# Mutating an antibody Fv against a halobacterial ubiquitin-like protein

The target was a ubiquitin-like domain-containing protein from Halobacteria: MSADDNRITLTIVSSSGDLEDEFPVKQKIQALKTSVMGRLNIDPDESEEYQLVYDGDPLASGKTLEELDIPDGAELVLEPEPEVI

The starting Fv, numbered sequentially along each chain: VH: EVKLEESGGGLVQPGGSMKLSCATSGFDSEKYEMDWVRQSPEKGLEWVAEISISRYKYATYYAESVKGRFTISRDDSKRRVYLQMNTLRAEDTGIYYCTGHDSGDMAFAYWGQGTLVTVSA VL: DVVMTQTPLSLPVSLGNQASISCRSSQSLEVPAGISYLHWYLQKPGQSPKLLIYKASNRASGVPDRFSGSGSGTDFTLKISRVEAEDLGVYFCSQGSYSPTTFGSGTKLEIK

Nothing was measured in a lab, so every structure and outcome here is a computational prediction.

## CDR-L3 and CDR-H2

Binding under heavy-chain E50D with light-chain S97G/S99N was predicted to be preserved. The shorter D50 lost the salt bridge to target K63. Both light-chain positions kept their backbone hydrogen bonds to target K28 and K26, and N99 added contacts with target K28, G62 and T64. Gains and losses may have cancelled. The starting design stayed as the reference, meaning the best so far and the parent of the next design.

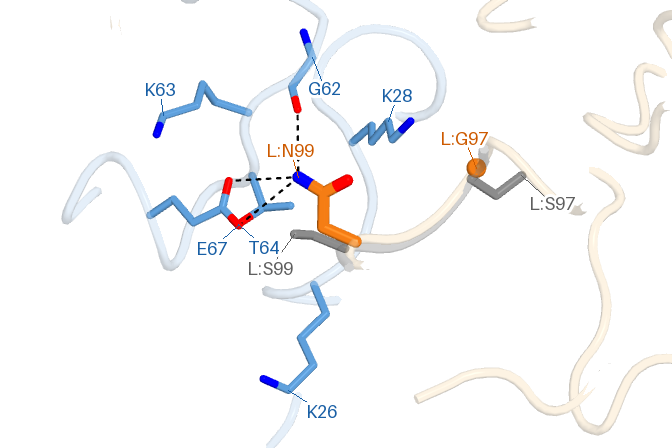
Light-chain S97G/S99N near target K26, K28, T64 and E67, with old side chains gray, new ones orange and target residues blue. In every panel, a dashed line is a polar contact in that particular model; the text goes by what most predictions agree on, which may be fewer bonds.

I'd call heavy-chain S54K/R55K/G104S neutral for predicted binding. Position 54 had no lasting target contact either way. K55 kept arginine's hydrogen bond to target Q51 and salt bridge to E81, and also leaned on P58, so either cation seemed to fit. S104 retained a backbone hydrogen bond to target Q30 but traded the one to E48 for packing. None of these mutations was kept.

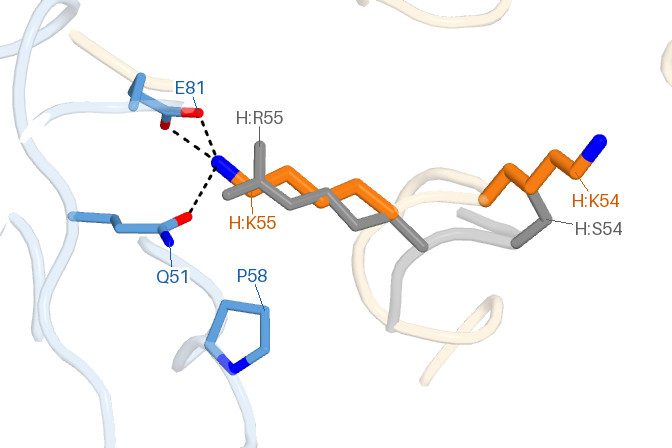
Heavy-chain S54K/R55K with target Q51, P58 and E81.

My reading of heavy-chain S103H with light-chain Y37N/Y98Q was that it weakened predicted binding. Y37 had hydrogen-bonded to target Q30 and T34 while lying against Q30 and A31, and Y98 had covered target P24, K26 and Q27. Their smaller polar replacements lost those contacts, H103 only grazed target E48, and the antibody shifted on the target. Losing both rings was a plausible cause.

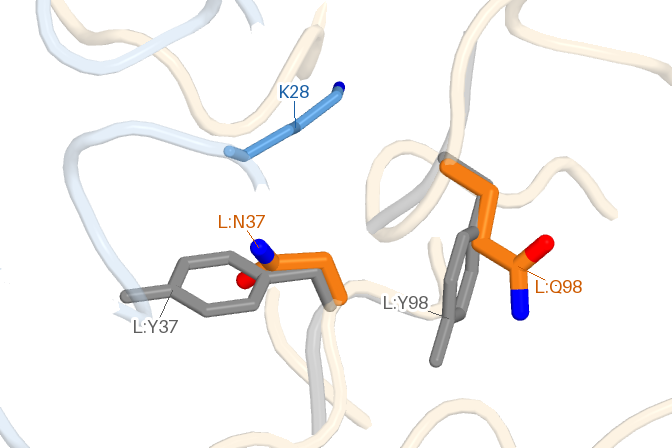
Light-chain Y37N/Y98Q near target K28, with the old binder laid onto the new pose.

For heavy-chain R55K with light-chain S99G, the computed verdict was beneficial. K55 again held target Q51 and E81 and added P58. G99 gave up serine's hydrogen bond to target E67 but kept the backbone pairing with K26. Glycine may let the loop settle more comfortably there, although neither mutation was tested alone. Both went into the new reference.

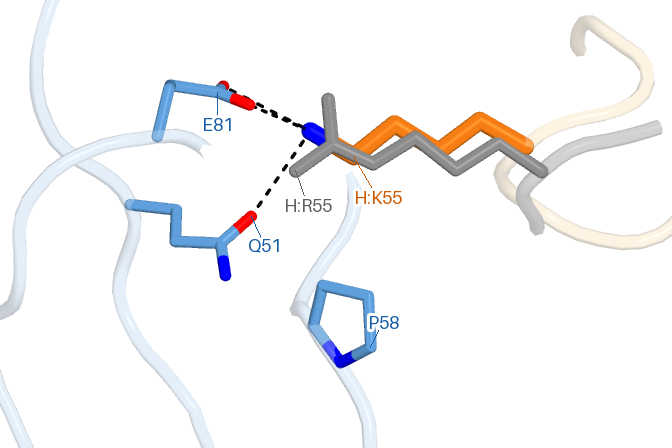
Heavy-chain R55K beside target Q51, P58 and E81.

## The light chain along the target helix

Versus the reference, light-chain V31I/T101E was predicted to bind worse. I31 added target T34 to valine's contacts with A31 and S35, and E101 replaced a hydrogen bond to target K28 with packing and a salt bridge. Both looked like gains on paper, so the contacts did not explain the result.

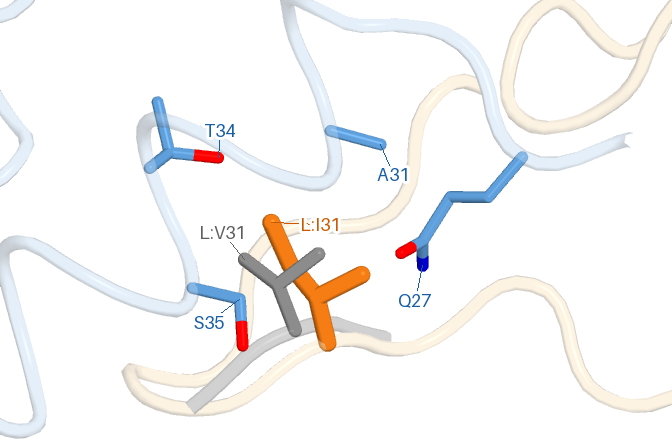
Light-chain V31I with target Q27, A31, T34 and S35.

Modelled binding under heavy-chain S103D with light-chain Y37F/G99S was severely impaired. F37 still lay against the target helix but, lacking the hydroxyl, made no hydrogen bonds to Q30 or T34. D103 touched target S61 and brought a negative charge close to E81, which was probably unfavorable. S99 regained its hydrogen bond to target E67 without rescuing the design.

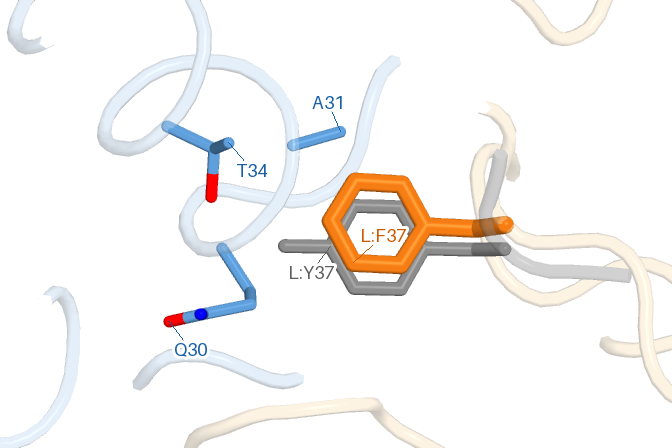
Light-chain Y37F against target Q30, A31 and T34.

I'd rate light-chain P32G/Y37N a predicted loser. Glycine gave up proline's packing against target S35 and R39. N37 managed a hydrogen bond to target Q30, but lost the ring's packing and the bond to T34. Heavy-chain G104 and M106 also let go of target Q30, so thinner coverage of the helix was a likely explanation.

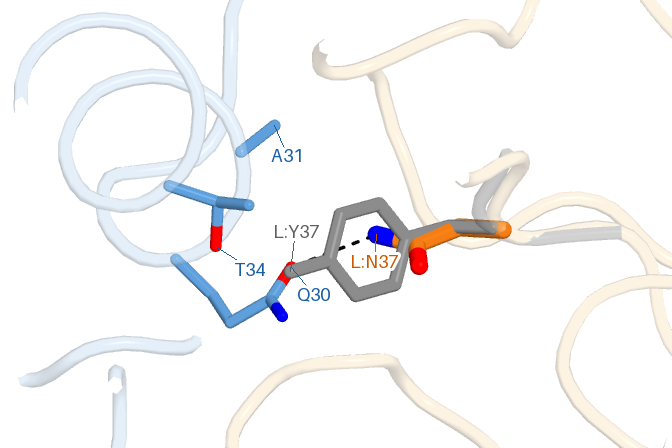
Light-chain Y37N with target Q30, A31 and T34.

My take on light-chain Q27Y/G99T was that it greatly weakened modelled binding. The glutamine had only brushed the target's N-terminal region, whereas Y27 rested on D4 and D5. T99 kept the backbone bond to target K26 and added T64. Meanwhile, heavy-chain K55 and M106 lost contact with target P58 and S61, respectively. A branched residue may have fitted poorly at position 99, but the tyrosine could also have contributed.

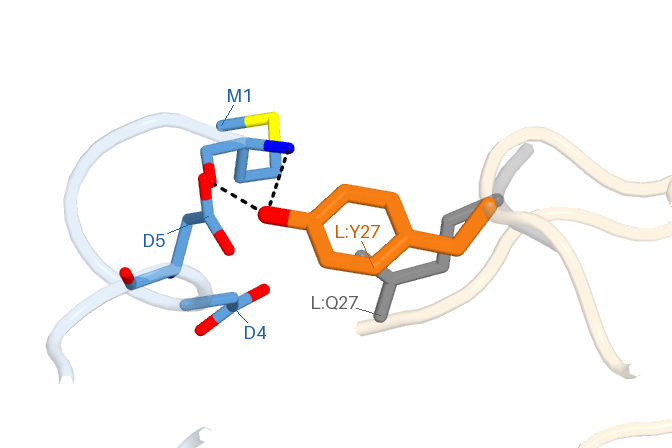
Light-chain Q27Y near target M1, D4 and D5.

## Packing by CDR-H2 and CDR-L1

For heavy-chain E50D/Y56K with light-chain Y37F, the predicted verdict was strongly detrimental. Y56 had spread across target P58, L59 and A60, a patch suited to a broad ring, while K56 reached only A60. Neighboring K55 lost target Q51 and P58, and F37 again lacked the tyrosine's hydrogen bonds. E50 had made little contact in this reference, so I suspected the two tyrosine replacements more.

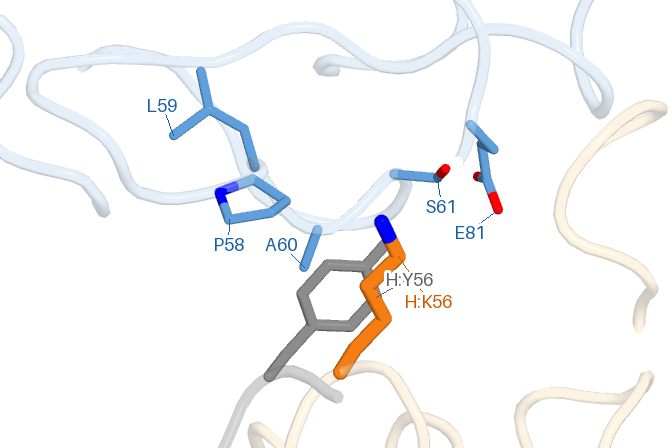
Heavy-chain Y56K beside target P58, L59 and A60.

Compared with the reference, heavy-chain D105P with light-chain P32F/S97M was predicted to bind better. Where proline had touched target S35 and R39, F32 covered G38, R39 and P44, and a flat ring can sit well over glycine and along an arginine side chain. M97 kept the backbone bond to target K28. P105 made hardly any contact but removed an acid from the vicinity of target E48. The credit could not be divided, and all three were carried forward.

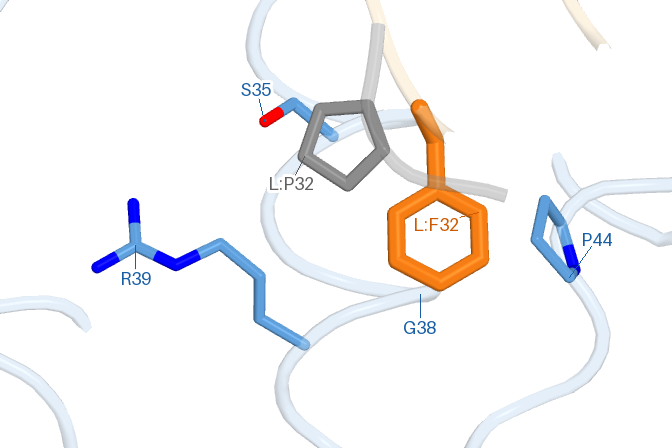
Light-chain P32F with target S35, G38, R39 and P44.

Predicted binding under heavy-chain Y56V with light-chain F32V/Y98I was badly impaired. V56 held target P58 and A60 but lost L59. V32 touched target T34 and P44, leaving G38 and R39, and I98 made no consistent contact where tyrosine had covered target P24, K26 and Q27. Hydrophobicity alone seemed insufficient, perhaps because these beta-branched side chains lacked the reach of the rings.

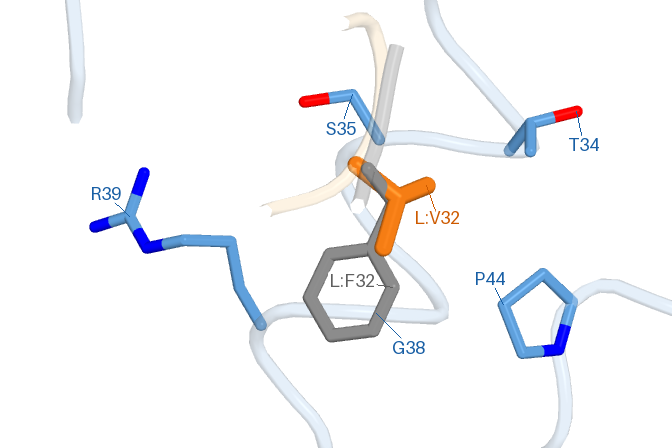
Light-chain F32V near target T34, G38, R39 and P44.

## Around target K28 and K63

I'd call heavy-chain G104E with light-chain G96F/T101G a loser for predicted binding. E104 rested against target Q30 but lost glycine's backbone hydrogen bond to it. Target K28 gained a backbone bond from F96 and lost its bond to T101. The salt bridge from heavy-chain E50 to target K63 also disappeared, so the cost may have been spread over both chains.

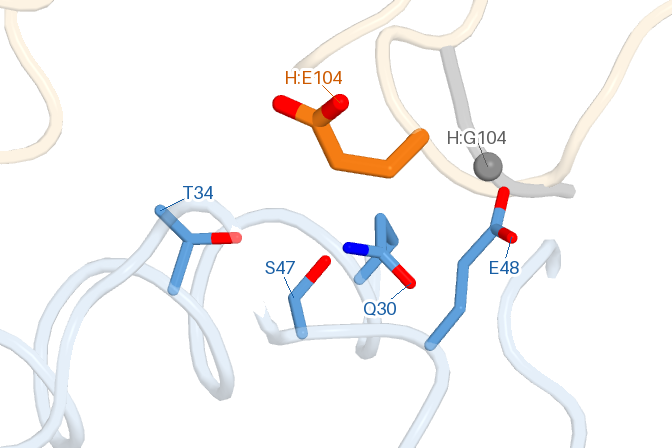
Heavy-chain G104E with target Q30, T34, S47 and E48.

My reading of light-chain Y37W/Y98L/G99A was that it sharply weakened expected binding. W37 covered target Q30, A31 and T34 without tyrosine's hydrogen bond to T34. L98 kept target K26 and Q27 but lost P24, and A99 preserved the backbone bond to K26. These modest contact changes only partly explained so large a drop.

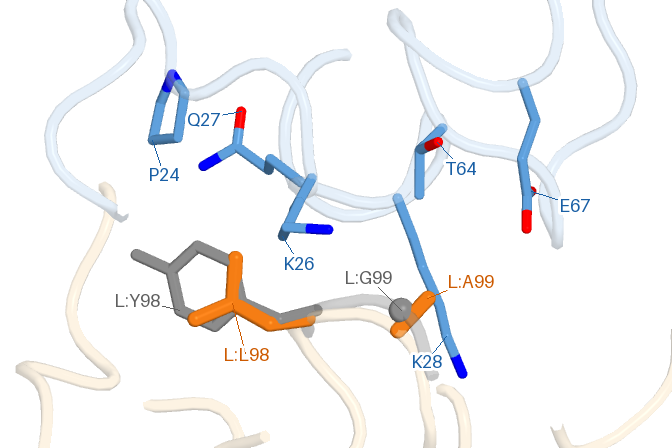
Light-chain Y98L/G99A beside target P24, K26, Q27 and K28.

For heavy-chain E50K with light-chain V31N/T101L, the computed verdict was heavily detrimental. The complex could not be modelled reliably, so the new contacts were unknown. In the reference, E50 had paired with target K63, V31 had sat on the target helix, and T101 had hydrogen-bonded to target K28. Reversing a charge, making a packing residue polar and removing a hydroxyl could each have hurt.

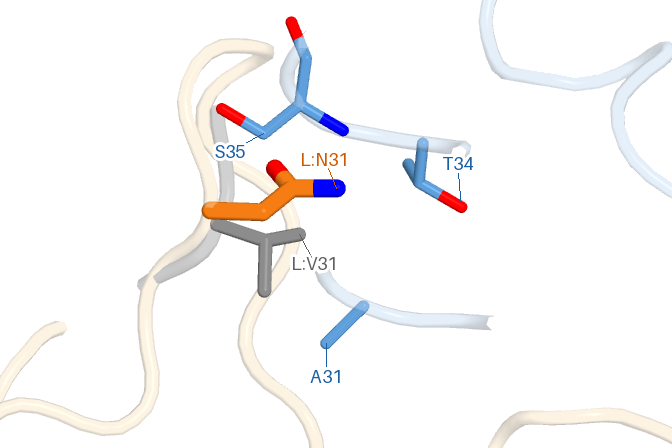
Light-chain V31N laid onto the earlier design's pose, near target A31, T34 and S35.

Against the reference, heavy-chain S52L/H101I with light-chain G96E was predicted to bind better. E96 formed a salt bridge with target K28, which glycine had scarcely reached. S52 had only skimmed target A60, whereas L52 packed against K63, and I101 gave up a marginal contact with target G62. Engaging both lysines plausibly helped, as might the loss of a close approach between heavy-chain D102 and target E48. This design became the reference.

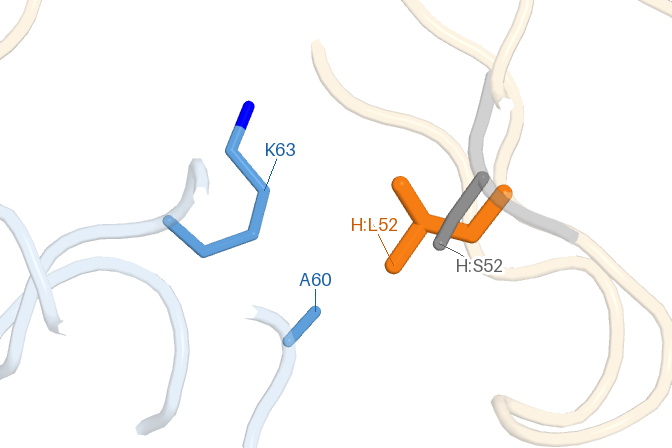
Heavy-chain S52L with target A60 and K63.

## The CDR-H3 tip and the light-chain loops

Binding under heavy-chain S103G with light-chain F32L was predicted to hold steady. G103 lost serine's hydrogen bond to target E48, but the backbone of neighboring G104 picked one up. L32 settled on target P44 in place of phenylalanine's contacts with S35, G38 and R39. The substitute contacts may have compensated, and the reference stayed unchanged.

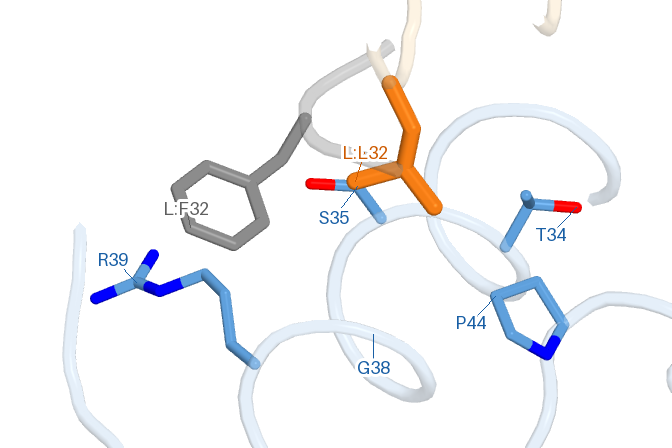
Light-chain F32L near target S35, G38, R39 and P44.

I'd put light-chain Y37A/Y98W/G99D down as a predicted loser. A37 lost all of tyrosine's steady contacts with the target helix. D99 kept the backbone bond to target K26 and touched T64, but placed its carboxylate near E66 and E67. W98 covered the same target residues as tyrosine, which made it the least obvious suspect.

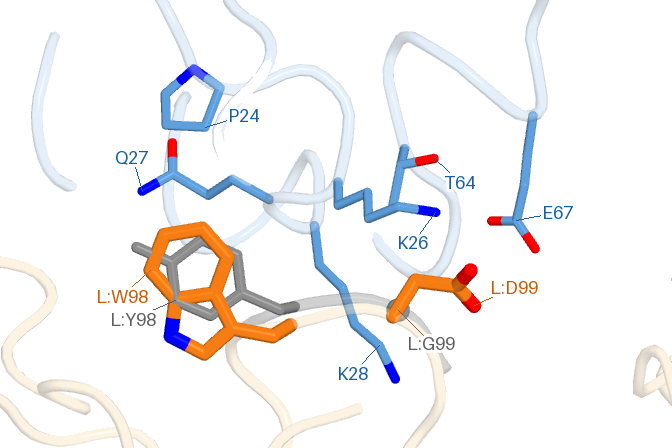
Light-chain Y98W/G99D with target P24, K26, Q27, T64 and E67.

My take on heavy-chain S103G with light-chain G99Y was that it greatly weakened predicted binding. G103 again lost its hydrogen bond to target E48 while G104 gained one. Y99 kept the backbone bond to target K26 and added packing on T64 and E67, but light-chain F32 and A33 lost target S35 and P44, respectively. Since S103G had been tolerated alongside F32L, the bulky Y99 was the likelier problem.

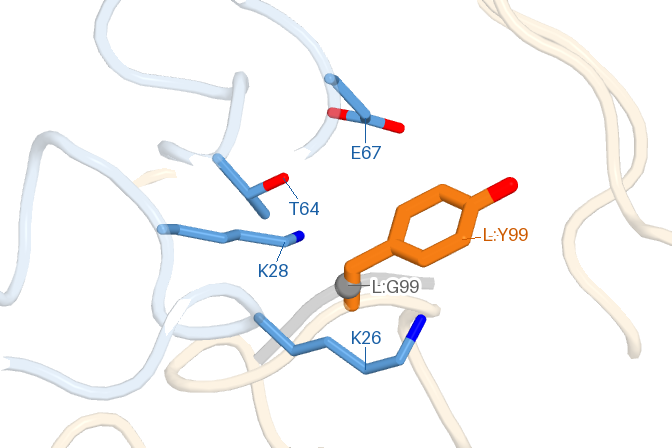
Light-chain G99Y beside target K26, K28, T64 and E67.

## The whole interface

The best design carried heavy-chain S52L/R55K/H101I/D105P and light-chain P32F/G96E/S97M/S99G. It was predicted to bind far better than the start, with a confidently modelled interface.

Its sequence: VH: EVKLEESGGGLVQPGGSMKLSCATSGFDSEKYEMDWVRQSPEKGLEWVAEILISKYKYATYYAESVKGRFTISRDDSKRRVYLQMNTLRAEDTGIYYCTGIDSGPMAFAYWGQGTLVTVSA VL: DVVMTQTPLSLPVSLGNQASISCRSSQSLEVFAGISYLHWYLQKPGQSPKLLIYKASNRASGVPDRFSGSGSGTDFTLKISRVEAEDLGVYFCSQEMYGPTTFGSGTKLEIK

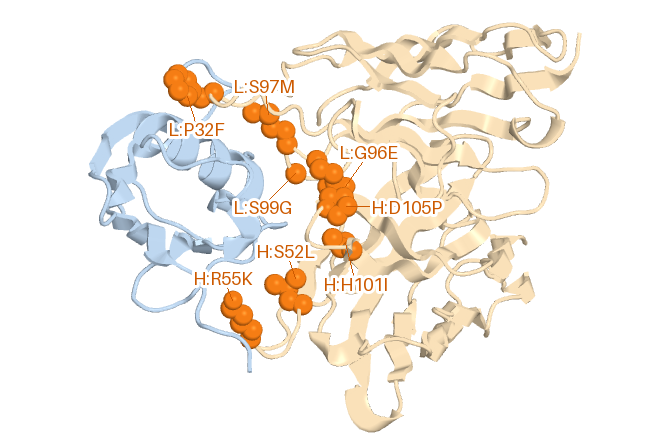
The final complex, with the target pale blue, the binder pale orange and side chains that differ from the start as orange spheres.

Mutations always came in groups, so the preferences at individual positions are inferences. In the light chain, the predictions favored backbone pairing from positions 97 and 99 to target K28 and K26, with E96 and T101 supplying an acid and a hydroxyl for K28. They favored a ring at 98 and glycine at 99, where every design that replaced the glycine fell behind. Along the target helix, they favored Y37, which combined packing with a hydrogen bond to target T34, and a sizeable hydrophobe such as phenylalanine or leucine at 32.

In the heavy chain, the predictions favored a cation at 55 for target Q51 and E81, Y56 across target P58 to A60, and L52 and Y61 against target K63. E50 paired with that lysine too, although one design lost the bridge without apparent cost.

The predictions argued against replacing light-chain Y37 or T101, shrinking light-chain Y98 or heavy-chain Y56, and placing acids near target E48, E66, E67 or E81. Extra contacts alone were a poor guide, especially at light-chain 99, where the favored residue had no side chain at all.